Scientist: A histidine sits amid the leucines of this site, offering both a ring to lean on and nitrogens for hydrogen bonds. It belongs to our target, a Streptomyces phosphatase, or possibly one domain of it.

Target: MTHLPATPRGRRPHRPGPAEGLRAHSAALRSHAERLRSVAADLERRGPDTDPLRVEVSALADRCAVAAGGLTLAAVQLDGRRRPRRGSDDRT

Starting binder, an 89-residue minibinder: MEAAEKFIEFAKELISILEALIKALSPYLPPGEVEKLKKKIENEYEELVKKVAKVKGEEELEEALEAVTSNIISAFEEILEMIEEELES

Predicted structure:
């Protein structure tokens, strides 16, 4: 049984900033959404009475993906602390 | 604090998703493990709310959000592993 690990050695961050952390969480939550979609497919194979449950799990996967997008946006906002605000002068 | 309200709303959404998942899939989940995870998540949310109420530093608030989010995502992972094992057997 050869179960070789493919773990990269570059994953020892001392303390990433909050934006990097939120991006990592966004990626994890997207993975969770994909796994929920796989669960929905597995439920379909479990029996004929799983259709309402399968639909619900798929909807939860979609909510997960939306939440992952929210984490990415939050990370962008935290990184945006260095964006200068340009004044909007529209007077004539 | 506007950022504090966003952090709490986001944590509530993740918790709501997780609770709906547990409720929907409860026949496939070990009940003792589910109760442990629910209590863990309730404690994480309570800690976030306490920190938001007491912390004045923006950096501390961001760290609290990141930590709570990490723990909720970890609980989500545990639920997924339980479900995937149950459906495989």
């Amino acid at each position: 049984m050869t179960h070789l690990p493919a773990t990269p050695r570059g994953r020892r961050p001392h303390r990433p900033g909050p934006a990097e952390g939120l991006r990592a969480h966004s990626a994890a939550l997207r993975s969770h959404a994909e796994r929920l979609r796989s669960v929905a497919a597995d439920l379909e194979r479990r029996g004929p009475d799983t259709d309402p449950l399968r639909v619900e799990v798929s909807a939860l996967a979609d909510r997960c993906a939306v939440a992952a997008g929210g984490l990415t946006l939050a990370a962008v906002q935290l990184d945006g602390r260095r964006r200068p605000r340009r004044g909007s002068d529209d007077r004539t | 604090m506007e950022a504090a309200e966003k952090f709490i709303e986001f944590a509530k959404e993740l918790i709501s998703i997780l609770e709906a998942l547990i409720k929907a899939l409860s026949p496939y989940l070990p009940p003792g493990e589910v109760e442990k995870l629910k209590k863990k998540i309730e404690n994480e949310y309570e800690e976030l709310v306490k920190k938001v109420a007491k912390v004045k530093g923006e950096e501390e608030l961001e760290e609290a959000l990141e930590a709570v989010t990490s723990n909720i995502i970890s609980a989500f992972e545990e639920i997924l592993e339980m479900i995937e094992e149950e459906l495989e057997s």

Colleague: That is target H32, on a helical face covered by the binder's first and third helices. Every structure and binding effect we discuss is computed, not measured.

Scientist: What happens with L to K at binder position 21, F to D at 76 and L to W at 80?

Colleague: The mutant ranks far lower, and has no reliable bound model. All three original residues touch target L36, so putting charges and a bulky ring there plausibly disrupts a hydrophobic core.

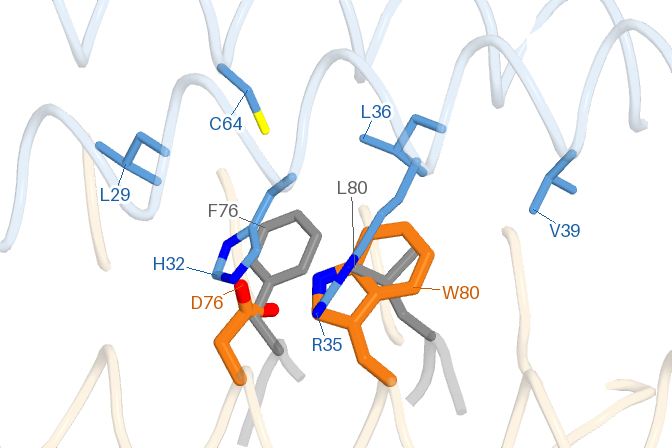
L to W at 80 and F to D at 76 near target L29, H32 and L36, with old side chains gray, new ones orange and target residues blue. In every panel, a dashed line is a polar contact in that particular model; the discussion ignores those that don't recur across predictions.

Scientist: And E to Q at position 13, L to W at 21 and E to W at 62?

Colleague: Predicted affinity falls sharply. Position 13 loses its salt bridge to target R63. The tryptophans reach more of the target, but binder A20 and L25 lose their contacts, so extra bulk may be prying the first helix away.

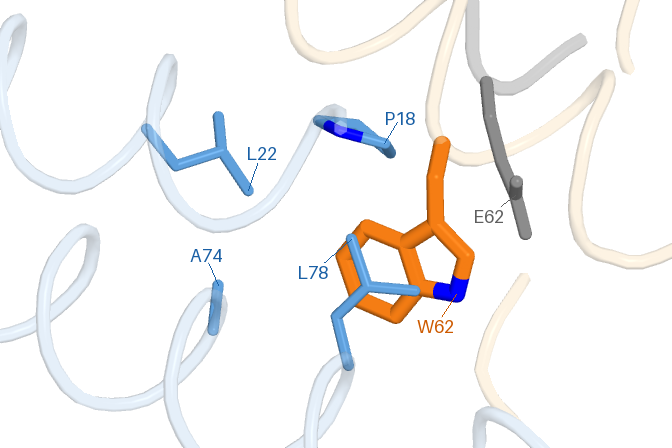
E to W at 62, with target P18, L22, A74 and L78.

Scientist: What about F to Y at position 10, L to F at 25 and F to L at 76?

Colleague: That ranks higher and becomes the best design so far. Y10 trades target A67 and L71 for G70 and A74. F25 keeps target L53 and V57 and adds V39, while L76 retains only H32. Redistributing the bulk may improve the fit, but no single mutation can take the credit.

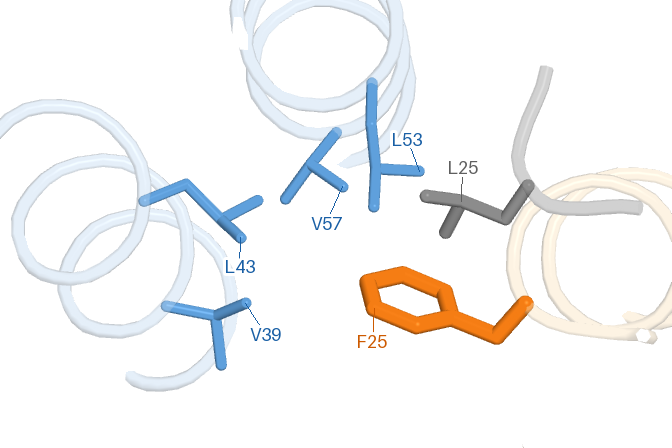
L to F at 25, with target V39, L53 and V57.

Scientist: From there, I to Y at position 17, E to D at 58 and I to L at 73?

Colleague: The combination is computed to be unfavorable. Y17 reaches target L36 and L60, and D58 pairs with target R81. However, binder A20 and L21 lose L60, perhaps crowded out by the tyrosine, and position 73 loses target H32.

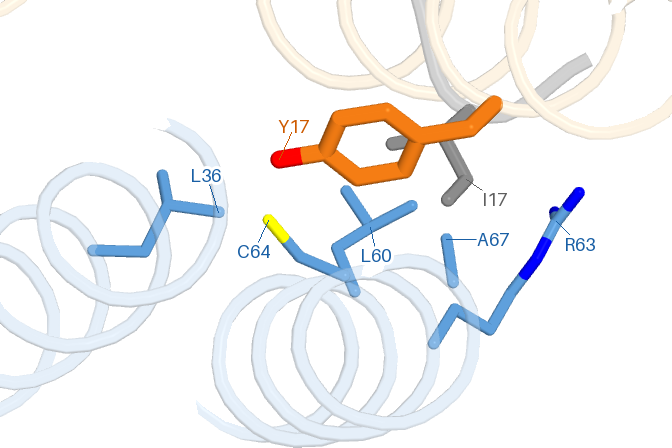
I to Y at 17, with target L36, L60, R63 and C64.

Scientist: How does T to G at position 69 do alone?

Colleague: Predicted affinity falls. The threonine rests against target H25 and L71, whereas glycine only grazes H25. Nearby hydrogen bonds rearrange, and binder Y10 loses target A74. Removing the side chain probably leaves a gap and may loosen the helix.

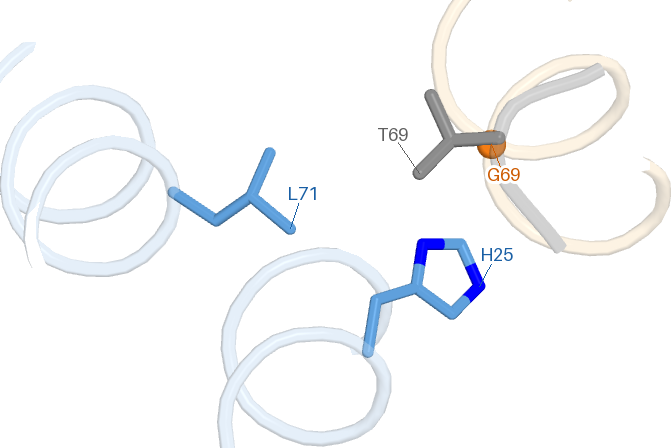
T to G at 69, with target H25 and L71.

Scientist: Suppose we make M to P at position 1, K to I at 6 and E to S at 77?

Colleague: The ranking is essentially unchanged, so they are not kept. Position 1 stays off the target, and I6 only brushes target Q77. S77 gives up contact with target H32 and replaces a salt bridge to R35 with a hydrogen bond.

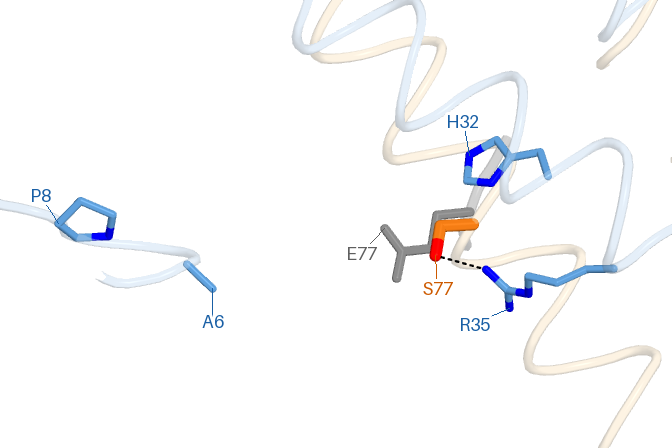
E to S at 77, with target H32 and R35.

Scientist: And F to Y at position 7 and S to Y at 70, again with E to S at 77?

Colleague: This is computed to be about neutral and is also left behind. Y7 settles against target L78, Y70 touches target H25 as serine does, and S77 again bonds to target R35. The added contact brings no evident gain.

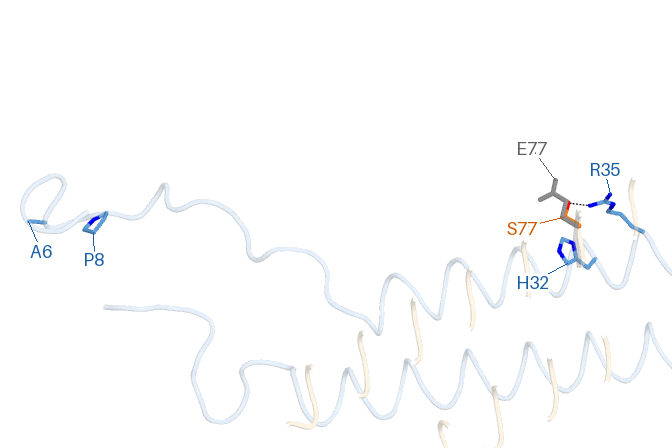
E to S at 77, beside target H32 and R35.

Scientist: What about K to R at position 6, E to R at 59 and L to K at 80?

Colleague: Predicted affinity falls steeply, with no dependable placement of the binder. Positions 6 and 59 have no lasting target contacts beforehand, so I suspect K80. It would put a positive charge beside target R35, where leucine covers H32 and L36.

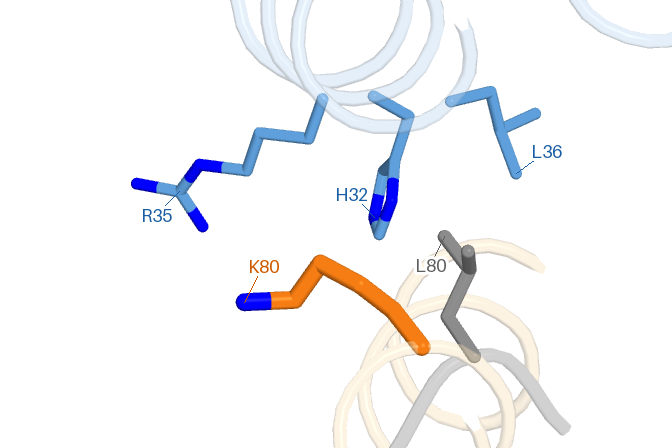
L to K at 80, with target H32, R35 and L36.

Scientist: How about L to I at position 21, F to E at 25 and I to N at 73?

Colleague: That ranks far lower, and the binder shifts. I21 leaves target L36 and L60 for E56 and V57, and binder E25 loses the hydrophobic patch that phenylalanine covers. N73 hydrogen-bonds to target H32 and the H25 backbone, but this apparently cannot replace the lost nonpolar fit.

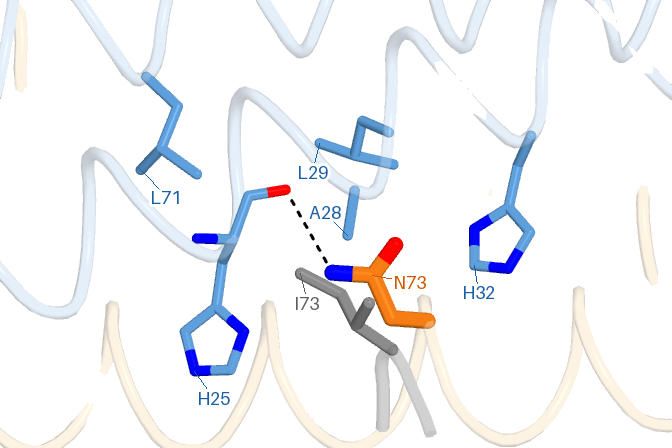
I to N at 73, with target H25, A28, L29 and H32.

Scientist: What does L to N at position 80 do by itself?

Colleague: It is computed to be unfavorable. Asparagine still touches target H32 and R35 but loses L36, while binder I73 and E77 slip off H32. Leucine's nonpolar tip seems to steady this whole region.

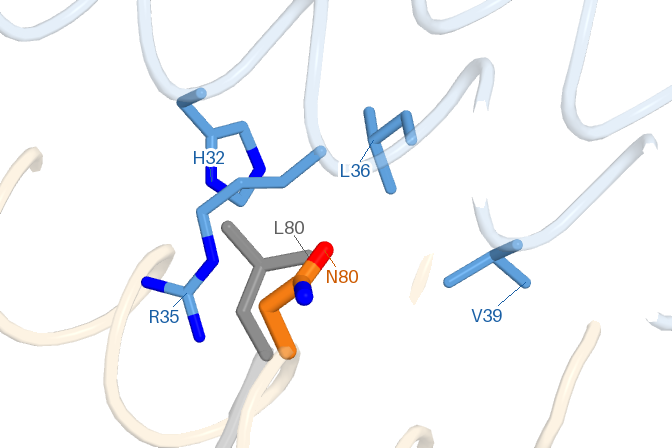
L to N at 80, with target H32, R35 and L36.

Scientist: Then F to Y at position 7, L to V at 80 and I to V at 83?

Colleague: The mutant ranks lower. Y7 meets target A74, and V83 keeps target V39. V80 holds target R35 and L36 but loses H32, as do binder I73 and L76. Position 80 may need leucine's reach as well as its hydrophobicity.

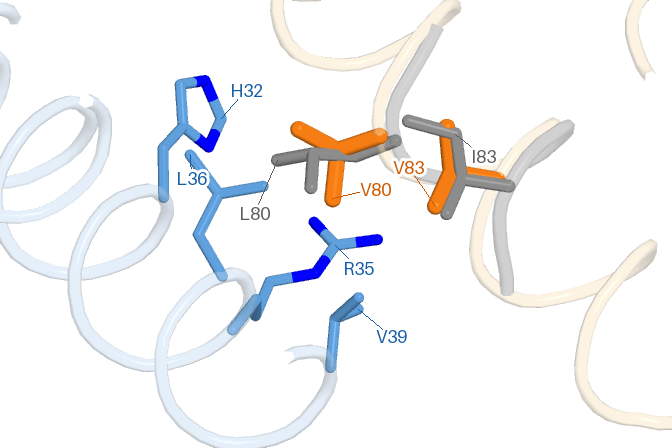
L to V at 80 and I to V at 83, with target H32, R35, L36 and V39.

Scientist: And L to G at position 65, in the third helix?

Colleague: Predicted affinity rises, making this the best design so far. Neither residue has a persistent target contact, and glycine usually destabilizes helices, so the contacts do not explain the gain.

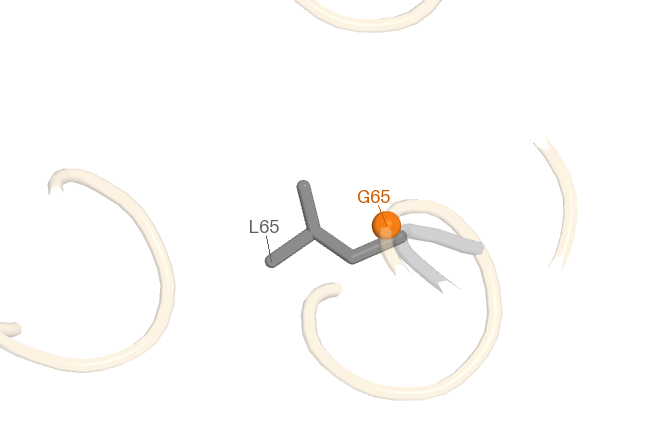
L to G at 65, with no target residue close enough to draw.

Scientist: On that background, L to Q at position 21, E to T at 66 and E to F at 77?

Colleague: Together they are computed to be unfavorable. Q21 bonds to target H32 but loses L36. T66 lacks glutamate's hydrogen bond to target H25 and its contacts with G21 and L22. F77 lies against target A28 and H32 but gives up the R35 salt bridge. Several losses could contribute.

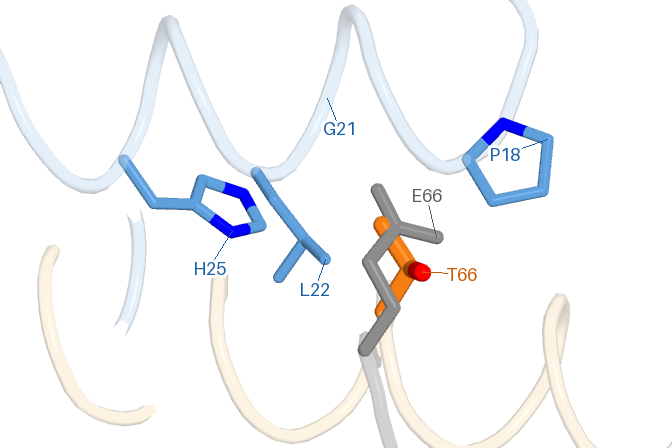
E to T at 66, with target P18, G21, L22 and H25.

Scientist: What about L to F at position 14, L to A at 76 and L to W at 80?

Colleague: The ranking is far lower, and no convincing complex emerges. Those leucines cover target L29, H32, R35 and L36. All the replacements are hydrophobic, so shape is the likelier problem.

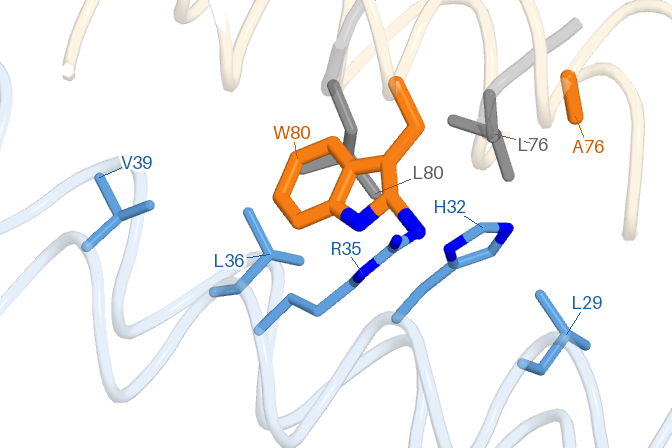
L to W at 80 and L to A at 76, with target L29, H32 and L36.

Scientist: And F to M at position 25, E to R at 58 and L to V at 87?

Colleague: Predicted affinity falls. M25 keeps target L53 but loses V57. Binder E58 now forms a salt bridge with target R81, which arginine replaces with likely repulsion. V87 keeps the backbone hydrogen bond with target R46, but its side chain leaves V39 and R46 for D42.

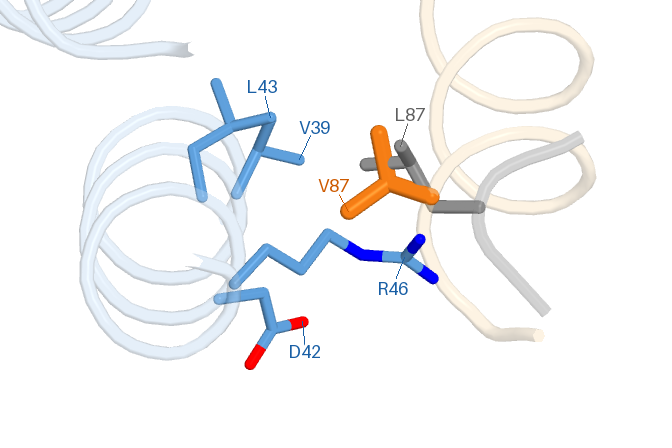
L to V at 87, with target V39, D42 and R46.

Scientist: How does A to K at position 20 fare?

Colleague: It ranks about level and is not adopted. Lysine touches target L60 as alanine does, and its flexibility may let it tolerate the like charge of target R63 nearby.

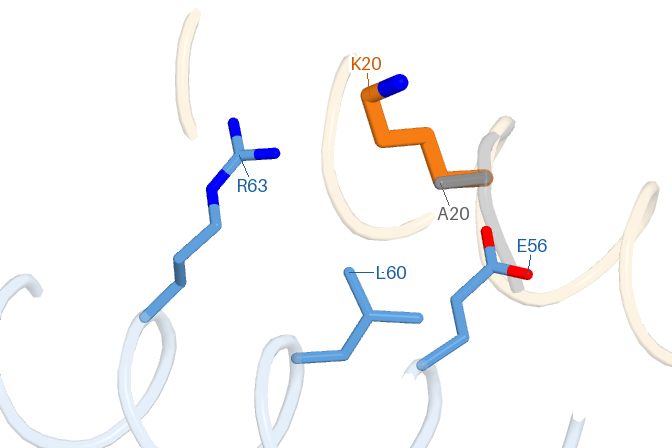
A to K at 20, with target E56, L60 and R63.

Scientist: What about E to S at position 77 on its own?

Colleague: Predicted affinity holds steady, and glutamate stays. Serine loses target H32 but hydrogen-bonds to R35, suggesting that this salt bridge is dispensable.

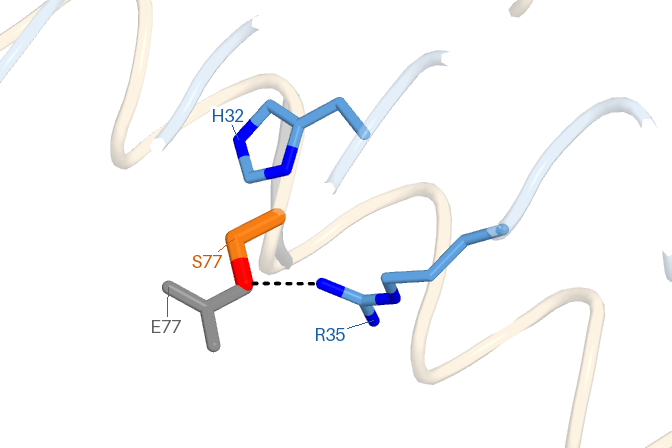
E to S at 77, near target H32 and R35.

Scientist: And E to H at position 77?

Colleague: That is computed to be roughly neutral, so it is not kept. Histidine preserves contact with target H32 and hydrogen-bonds to R35. An uncharged polar partner seems sufficient.

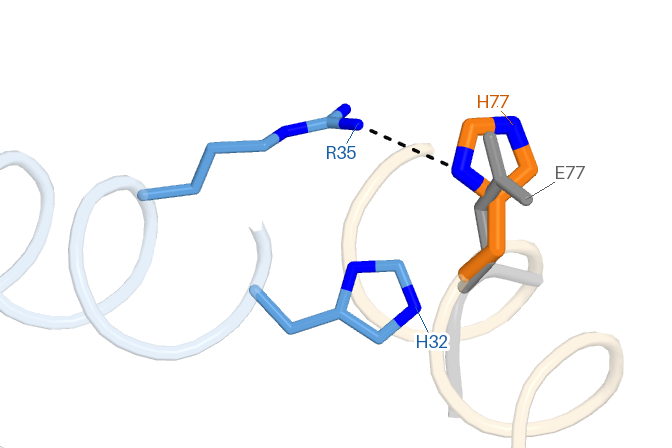
E to H at 77, with target H32 and R35.

Scientist: What does S to L at position 70 do?

Colleague: The ranking hardly moves, and serine remains. Both residues touch target H25, so the larger side chain finds no new partner.

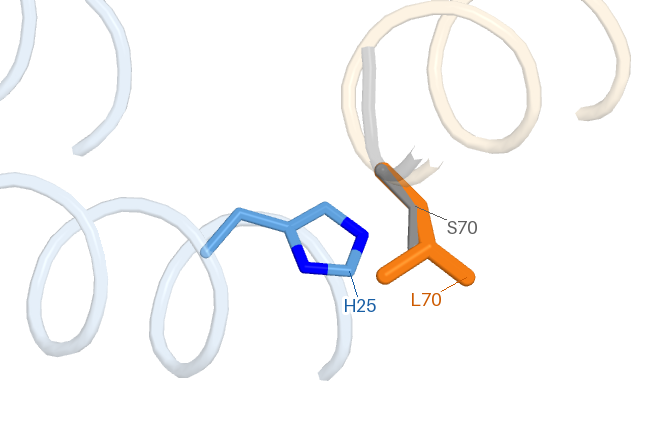
S to L at 70, with target H25.

Scientist: Which design comes out best overall?

Colleague: The one carrying F to Y at position 10, L to F at 25, L to G at 65 and F to L at 76. It ranks far higher than the start, with a confidently modelled interface.

Final binder: MEAAEKFIEYAKELISILEALIKAFSPYLPPGEVEKLKKKIENEYEELVKKVAKVKGEEELEEAGEAVTSNIISALEEILEMIEEELES

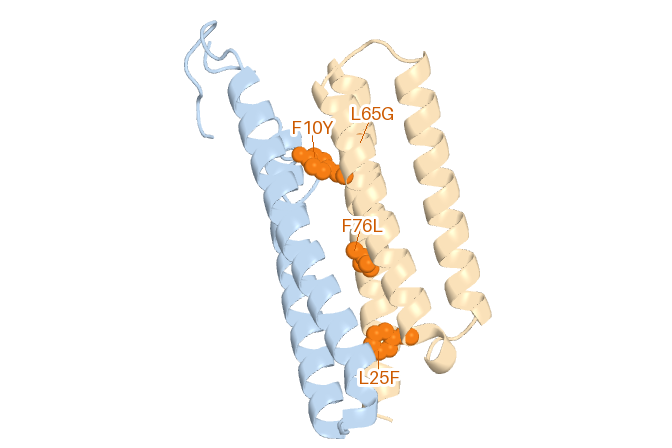
The final complex, with the target pale blue, the binder pale orange and side chains that differ from the start as orange spheres.

Scientist: So what does this target want from a binder?

Colleague: The predictions favor a well-fitted hydrophobic strip with polar partners alongside. Single mutations support leucine at binder position 80, against target H32, R35 and L36, and threonine over glycine at 69, against target H25 and L71. Combined mutations suggest keeping binder I17, L21 and F25 along target C64, L36, L60 and V57, with I73 and L76 at target H32. Binder Y10 and G65 belong to the best design, though tyrosine's share is not isolated and glycine's benefit is unexplained.

Around that strip, the best design pairs binder E13, E58 and E84 with target R63, R81 and R35, and binder E66 with target H25. Positions 20, 70 and 77 tolerate the single substitutions tried. The predictions argue against charged, polar or oversized side chains in the hydrophobic strip, even when they add contacts.